Designing a minibinder against a bacterial ferredoxin-type protein

A tryptophan, with its broad aromatic side chain, is the most distinctive residue of the site considered here. It belongs to the target, a bacterial 4Fe-4S ferredoxin-type domain-containing protein.

Target sequence: MTDQNPKPDVSEEKPEKAEVKNEPKAKYQYDGKTPPLNIFLHWCKACNICIAFCPHKVLEPDRDGKPILVHPEKCTQCAMCWLHCPDFAITSNYK

Starting minibinder, 88 residues: GPNSYEYIYKDDDFTLRLRLDGDNYILTVIDKNGNEEVIKLSKRYVDRILRRQGLDSPFEFLYHLAIAAEDMGVDKFISDLKEIFQNQ

A model of the two together, with the target as the first chain:
Amino acid sequence: MTDQNPKPDVSEEKPEKAEVKNEPKAKYQYDGKTPPLNIFLHWCKACNICIAFCPHKVLEPDRDGKPILVHPEKCTQCAMCWLHCPDFAITSNYK
Amino acid sequence: GPNSYEYIYKDDDFTLRLRLDGDNYILTVIDKNGNEEVIKLSKRYVDRILRRQGLDSPFEFLYHLAIAAEDMGVDKFISDLKEIFQNQ
């Protein structure tokens, strides 16, 4: 069988630029002990962005407007809260 | 240094592609009908986030974005990302 895709033999080959991944990591599951997120309240300016952008309403404001994890079991680790935090006050505990 | 790569996450409902181009990561979101949306993500901002999270690979970042796209749907995911990165 000689019908393999022949390549020109001049220097037109490029390094592979694509890496295909078809499966995500195992889904995050809350273990009841480790919070899914760390919130550094000293950095937080109570802008409400993380609360508003959480698709599962994991976060609610305290009386100062700063986020509290009220439903940690609903966190999927979608990153929208820490991606959107202008003060970089939120880190994930899922690696 | 390592070669430049395009990182790809494929799902039945969408495809995400991420590559670095100069001062931006370029995220391409492709829906099930083949419609493409391109979102530029500031490299400075993304790299700061990655360092803050302890993430070493843009693929790990892309994996989290894929969770978001699945959770909220492609259209809202695009709208929300544009609000973060293009609302200036």
């Amino acid at each position: 069988m000689t019908d393999q895709n022949p390549k020109p033999d001049v220097s037109e080959e490029k390094p592979e630029k694509a890496e295909v991944k078809n499966e995500p990591k195992a889904k995050y599951q809350y273990d009841g002990k480790t919070p899914p997120l760390n919130i550094f309240l000293h950095w937080c300016k109570a802008c409400n962005i993380c609360i508003a952008f959480c698709p599962h309403k994991v976060l609610e404001p305290d009386r100062d407007g700063k986020p509290i994890l009220v439903h940690p079991e609903k966190c999927t680790q979608c990153a929208m809260c820490w991606l959107h935090c202008p003060d970089f006050a939120i880190t994930s505990n899922y690696k | 240094g390592p070669n430049s790569y395009e990182y790809i996450y494929k799902d039945d409902d969408f495809t995400l592609r991420l590559r670095l181009d100069g001062d931006n990561y370029i995220l391409t979101v492709i829906d099930k009908n083949g419609n493409e949306e391109v979102i530029k993500l500031s490299k400075r901002y993304v790299d700061r986030i990655l360092r803050r999270q302890g993430l070493d690979s843009p693929f790990e970042f892309l994996y989290h974005l894929a969770i978001a796209a699945e959770d909220m749907g492609v259209d809202k995911f695009i709208s929300d990302l544009k609000e973060i990165f293009q609302n200036q």

That tryptophan is target W82, which forms a hydrophobic patch with M80, L83 and F88. The binder meets this patch and its polar surroundings with three helices, while its first strand lies beside the target's N-terminal segment. All structures and binding changes described here are computational predictions, unconfirmed by experiment. Each candidate makes replacements in the template, the best binder so far.

The first candidate combines R48M in helix 1 with I84T in helix 3. Binder R48 rests on target F88, and I84 on target L83 and H84. Predicted affinity increases, and this becomes the template. M48 keeps the F88 contact without a charge, while T84 hydrogen bonds to target H84, plausibly a better match for a polar ring. The pose also shifts, so neither replacement can take sole credit.

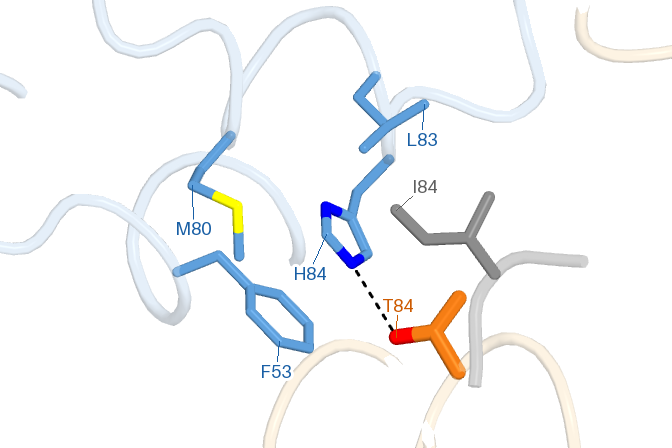
I84T near target L83 and H84, with the old side chain gray, the new one orange and target residues blue. These views use one predicted model apiece and draw its polar contacts as dashes; the description keeps to bonds found in a majority of the models.

Next come Y45V, Q53K and F61W. In helix 1, Y45 hydrogen bonds to the target backbone at L83, and Q53 does so at I90 and S92; F61 in helix 2 touches target L83. The candidate is predicted to bind far worse, and no reliable complex emerges. Lost hydrogen bonds or crowding by the tryptophan could be responsible.

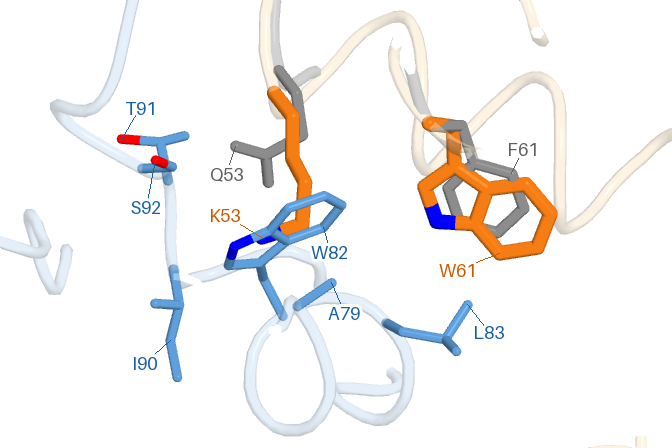
Q53K and F61W, overlaid on the earlier pose, near target W82, L83, I90 and S92.

E6R changes a loop residue whose backbone pairs with target E16, and D71N changes a helix 2 residue hydrogen bonded to target H56 and T76. Predicted affinity decreases. R6 loses the backbone pairing, whereas N71 keeps both partners, although a neutral amide may hold them less firmly than a carboxylate.

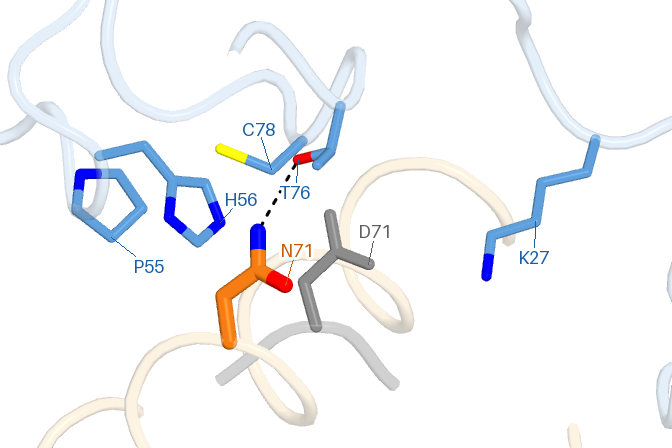
D71N beside target P55, H56 and T76.

Another candidate pairs H64I with D71F. In helix 2, H64 lies against target A79, W82 and Y94 and bonds to the Q77 backbone, while D71 engages target H56 and T76. Binding is predicted to be much worse, with no dependable placement of the binder. Neither new side chain can form the old hydrogen bonds, a likely cause.

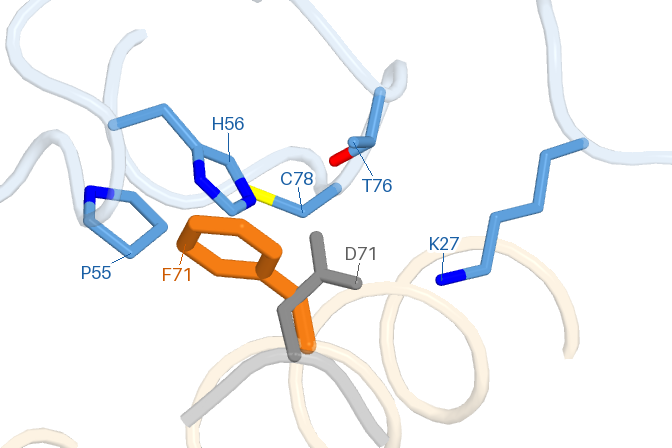
D71F, overlaid on the earlier pose, near target H56 and T76.

K10L, I49F and H64K follow. K10 in strand 1 grazes target N22, while I49 in helix 1 and H64 both contact target W82. Predicted affinity decreases sharply, and the binding geometry is uncertain. Phenylalanine may be too bulky at position 49, or lysine may substitute poorly for the flat histidine ring.

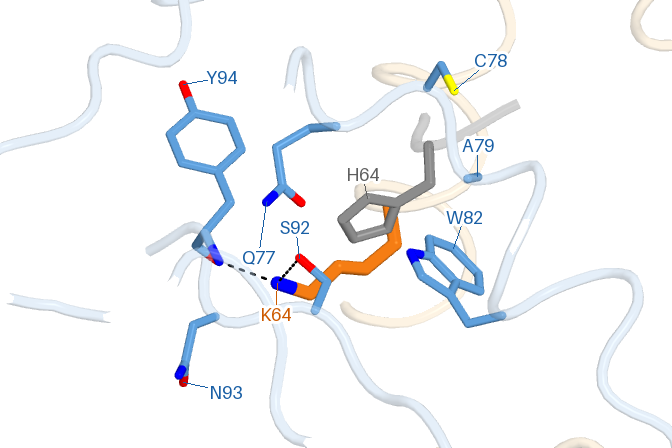
H64K among target Q77, A79, W82 and Y94.

R52K and L55V alter helix 1 and the loop after it. R52 lies on target W43 and F88 and bonds to the F88 backbone; L55 brushes target W82. This pair is predicted to bind far worse. K52 retains the packing but not the hydrogen bond, and V55 makes no lasting contact, suggesting that both side chains lack the necessary reach.

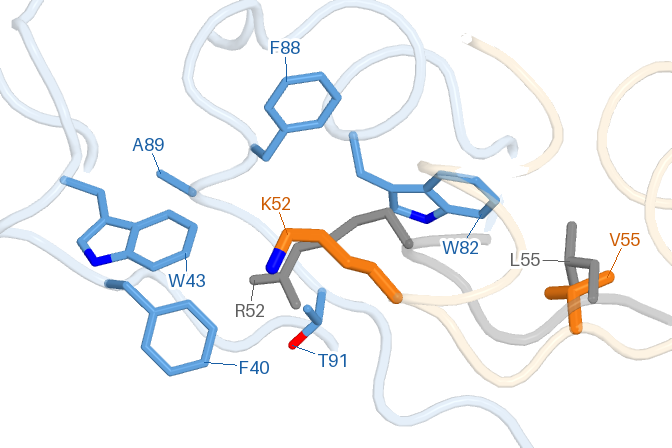
R52K and L55V near target W43, W82 and F88.

Y5F changes a loop residue lightly touching target P15 and E16, and T84I reverts the threonine bonded to target H84. Predicted affinity decreases. F5 settles on target A18, while I84 still touches the histidine but cannot hydrogen bond to it, which may explain the loss.

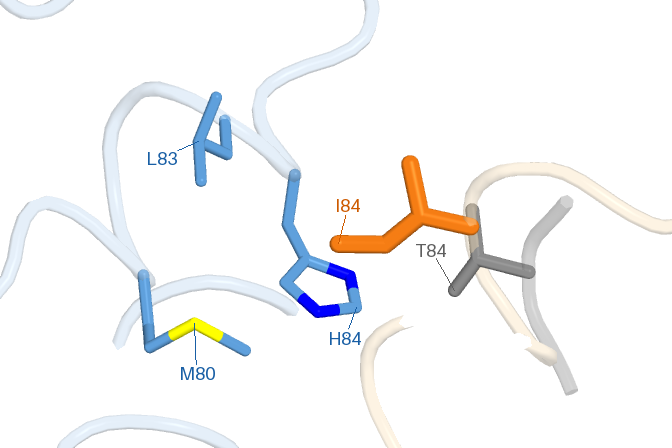
T84I near target M80, L83 and H84, with the old binder overlaid on the new pose.

I8S comes with D71M. I8 in strand 1 skims target A18 to V20, and D71 bonds to target H56 and T76. The result is a large decrease in predicted affinity. S8 has no persistent contact, and M71 covers H56 and T76 without bonding to them, hinting that packing alone is insufficient at this polar spot.

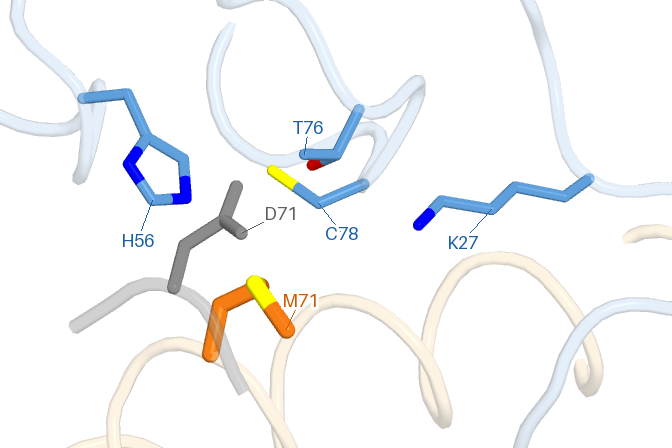
D71M beside target H56, T76 and C78.

The next candidate carries Y5H, Y45H and A68L. Y5 grazes target P15 and E16, Y45 engages target L83 and F88, and A68 in helix 2 sits against target C78 and M80. It is predicted to bind much worse and yields no trustworthy pose. Leucine may not fit where alanine does, and histidine may fall short of the tyrosine's backbone partner.

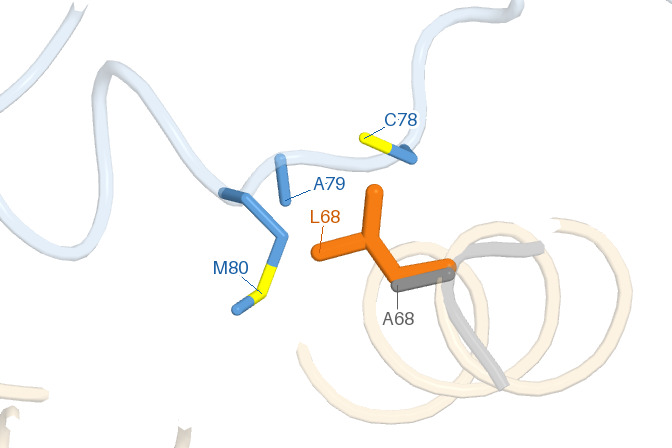
A68L, overlaid on the earlier pose, near target C78, A79 and M80.

A68G removes the methyl group facing target C78 and M80, while T84I removes the hydroxyl bonded to target H84. Predicted affinity decreases. G68 only just reaches C78, and I84 offers packing alone. Either loss could account for the result.

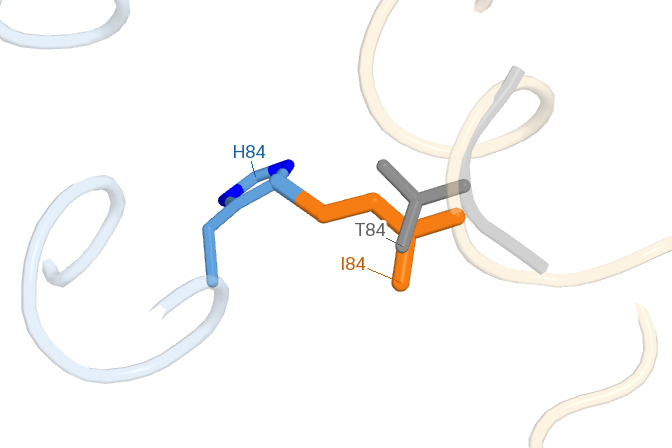
T84I beside target H84, with the old binder overlaid on the new pose.

S4P, at a loop residue brushing target P15 and E16, is also tried with T84I opposite target H84. The candidate is predicted to bind worse. The pose shifts, P4 grazes target K17 and A18, and binder Y45 and F85 lose their packing against target L83. Three different pairings with T84I now point to the threonine's hydrogen bond as useful, though none isolates it.

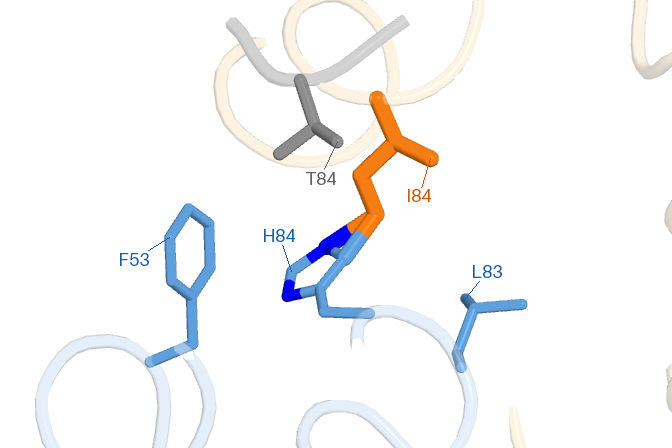
T84I near target F53, L83 and H84.

L55F, Y63K and H64R span helix 2 and the loop before it. L55 brushes target W82, Y63 rests on target K25, and H64 contacts target Q77, A79, W82 and Y94. Predicted affinity increases, and all three enter the template. F55 packs against W82, and K63 forms a salt bridge with target E23. R64 keeps the histidine's partners and adds hydrogen bonds to target Q77, S92 and the Y94 backbone. Its flat guanidinium group may combine packing and bonding in a way that isoleucine and lysine cannot, but the benefit could come from any of the three replacements.

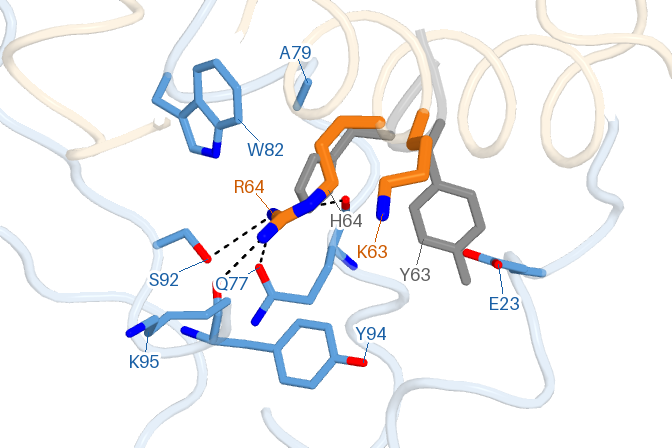
H64R and Y63K near target E23, Q77, W82, S92 and Y94.

On this template, S4Y accompanies A68G. S4 now has no regular partner, and A68 still meets target C78 and M80. The candidate is predicted to bind better and becomes the template. Y4 merely skims target P15 and E16, and G68 skims C78, which explains little. Elsewhere, binder Y45 gains a hydrogen bond to the target C85 backbone, and F59 and I67 reach target V20 and Y94, so the benefit may be indirect. Glycine at position 68 is evidently tolerated in this setting.

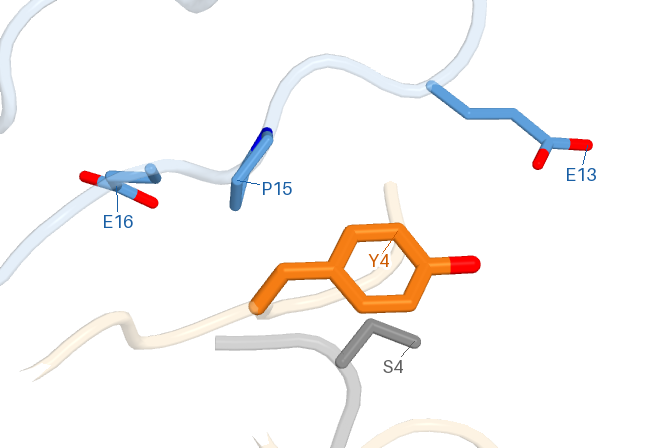
S4Y beside target E13, P15 and E16.

I49V and M72A shorten two side chains: I49 lies on target W82 and F88, and M72 in helix 2 on target P55 and M80. Predicted affinity decreases greatly, and the binder cannot be placed reliably. The smaller residues probably leave gaps in the hydrophobic packing.

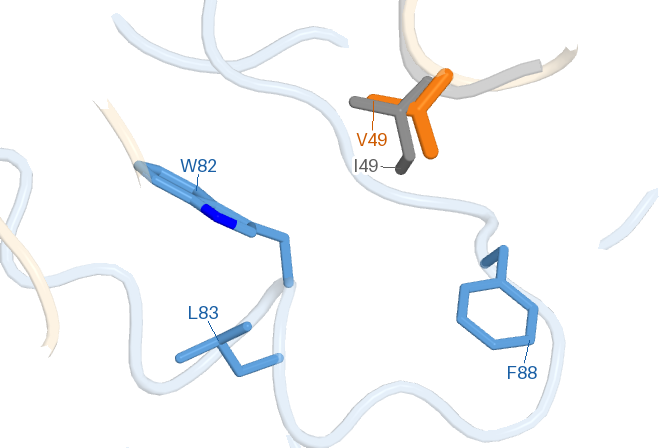
I49V among target W82, L83 and F88.

Q53E is paired with E83G. Q53 touches target W82 and T91 and bonds to the I90 and S92 backbone; binder E83 in helix 3 rests on target F53. Binding is predicted to be worse. E53 bonds to target S92 and, through its own backbone, K95, but loses I90, probably because a carboxylate cannot donate a hydrogen bond as an amide does. G83 loses hold of the target.

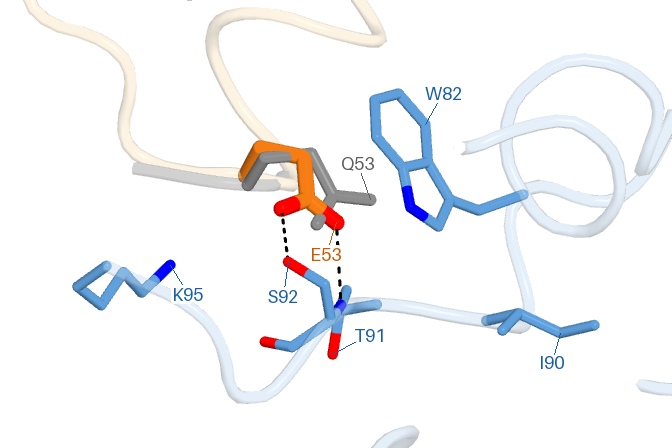
Q53E near target W82, I90, S92 and K95.

Y5K, K10H and E83M come next. Y5 grazes target E16, the K10 backbone bonds to target N22, and E83 touches target F53. Predicted affinity is essentially unchanged, so the template stays. K5 forms salt bridges with target E13 and E16, H10 bonds to target E19, V20 and N22, and M83 keeps the F53 contact. The target's highly charged N-terminal segment may be too flexible and exposed for extra contacts to pay off.

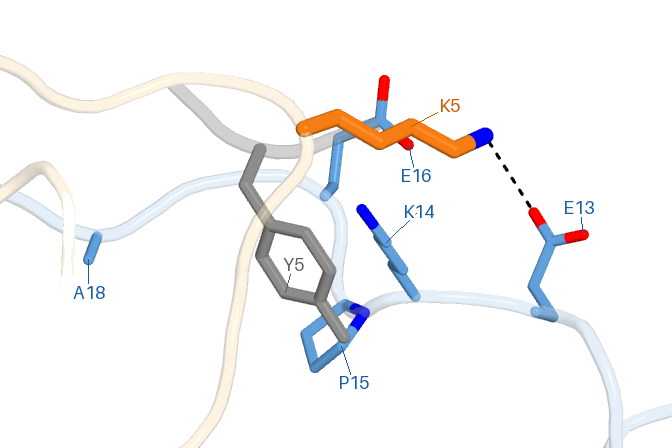
Y5K beside target E13, P15 and E16.

Q53A, M72R and F85Y place one replacement in each helix. Q53 bonds to target I90 and S92, M72 lies on target P55 and M80, and F85 on target L83. The combination is predicted to bind far worse, without a credible complex. It removes a bonding amide and adds polar groups at hydrophobic contacts, and either could be costly.

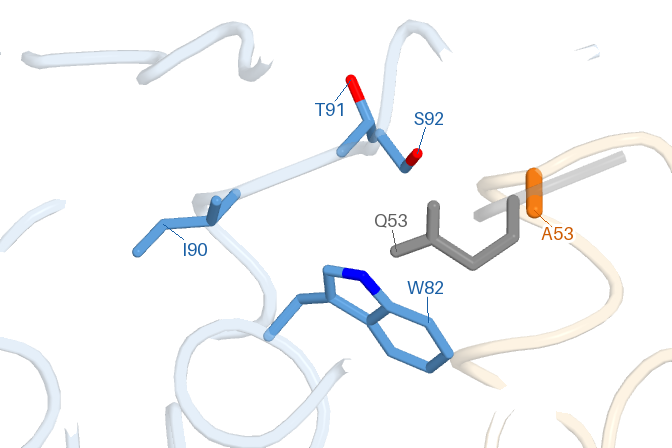
Q53A, overlaid on the earlier pose, near target W82, I90, T91 and S92.

D11E and F85W enlarge a strand 1 residue grazing target N22 and the helix 3 ring on target L83. Predicted affinity decreases steeply. E11 finds no stable partner. W85 keeps its contact, but binder D80, L81 and E83 lose theirs with target M80, L83 and F53, respectively, suggesting that the larger ring disturbs the seating of helix 3.

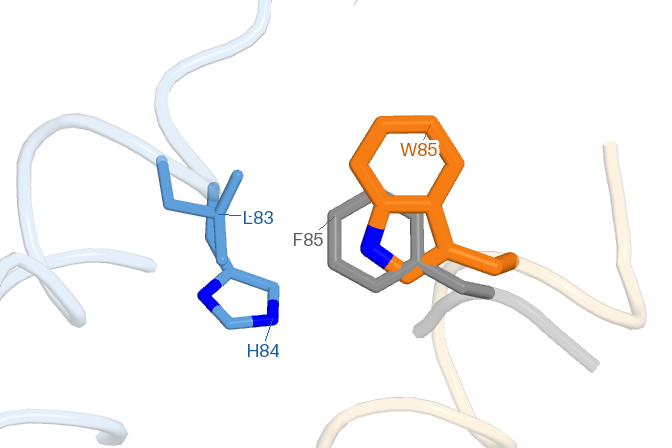
F85W beside target L83 and H84.

Q53Y and L81Y replace the glutamine bonded to target I90 and S92 and a helix 3 leucine lying on target L83. Much worse binding is predicted, and no pose is well defined. Both sites may be too confined for a tyrosine ring.

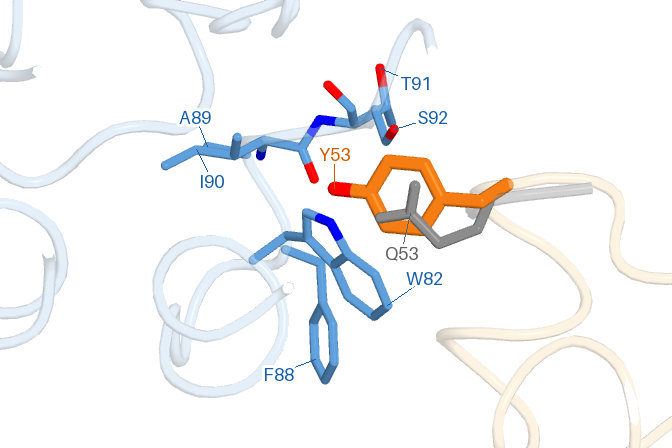
Q53Y, overlaid on the earlier pose, near target W82, F88, I90 and S92.

The best design is therefore the template carrying S4Y, R48M, L55F, Y63K, H64R, A68G and I84T. It is predicted to bind far better than the starting design, with a confidently modelled interface.

Final sequence: GPNYYEYIYKDDDFTLRLRLDGDNYILTVIDKNGNEEVIKLSKRYVDMILRRQGFDSPFEFLKRLAIGAEDMGVDKFISDLKETFQNQ

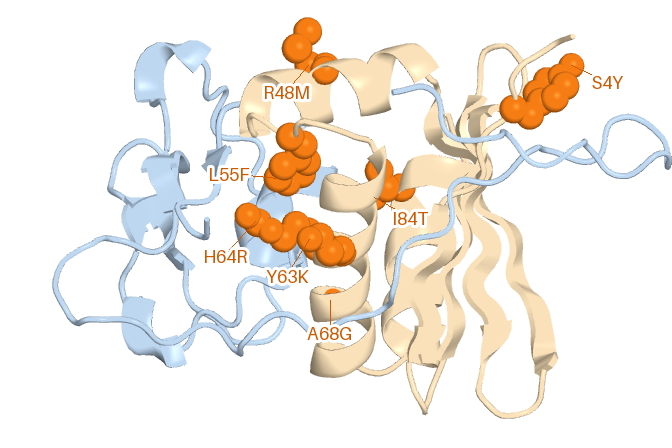
The final complex, with the target pale blue, the binder pale orange and side chains that differ from the start as orange spheres.

The predictions favor a binder that covers target W82, L83 and F88 with closely fitted hydrophobic side chains, here M48, I49, F55, F61, L81 and F85, with M72 on target P55 and M80. Around this core they favor specific polar groups: tyrosine at 45 and glutamine at 53 for the target backbone, arginines at 52 and 64 against aromatic rings, aspartate at 71 for target H56 and T76, and threonine at 84 for target H84.

Because the replacements come in groups, these preferences remain inferences. The predictions argue against enlarging or trimming the side chain at 49, adding bulk at 68, 81 or 85, and giving up the hydrogen bonding groups at 53, 71 or 84. Extra contacts with the target's N-terminal segment bring no dependable increase in predicted affinity.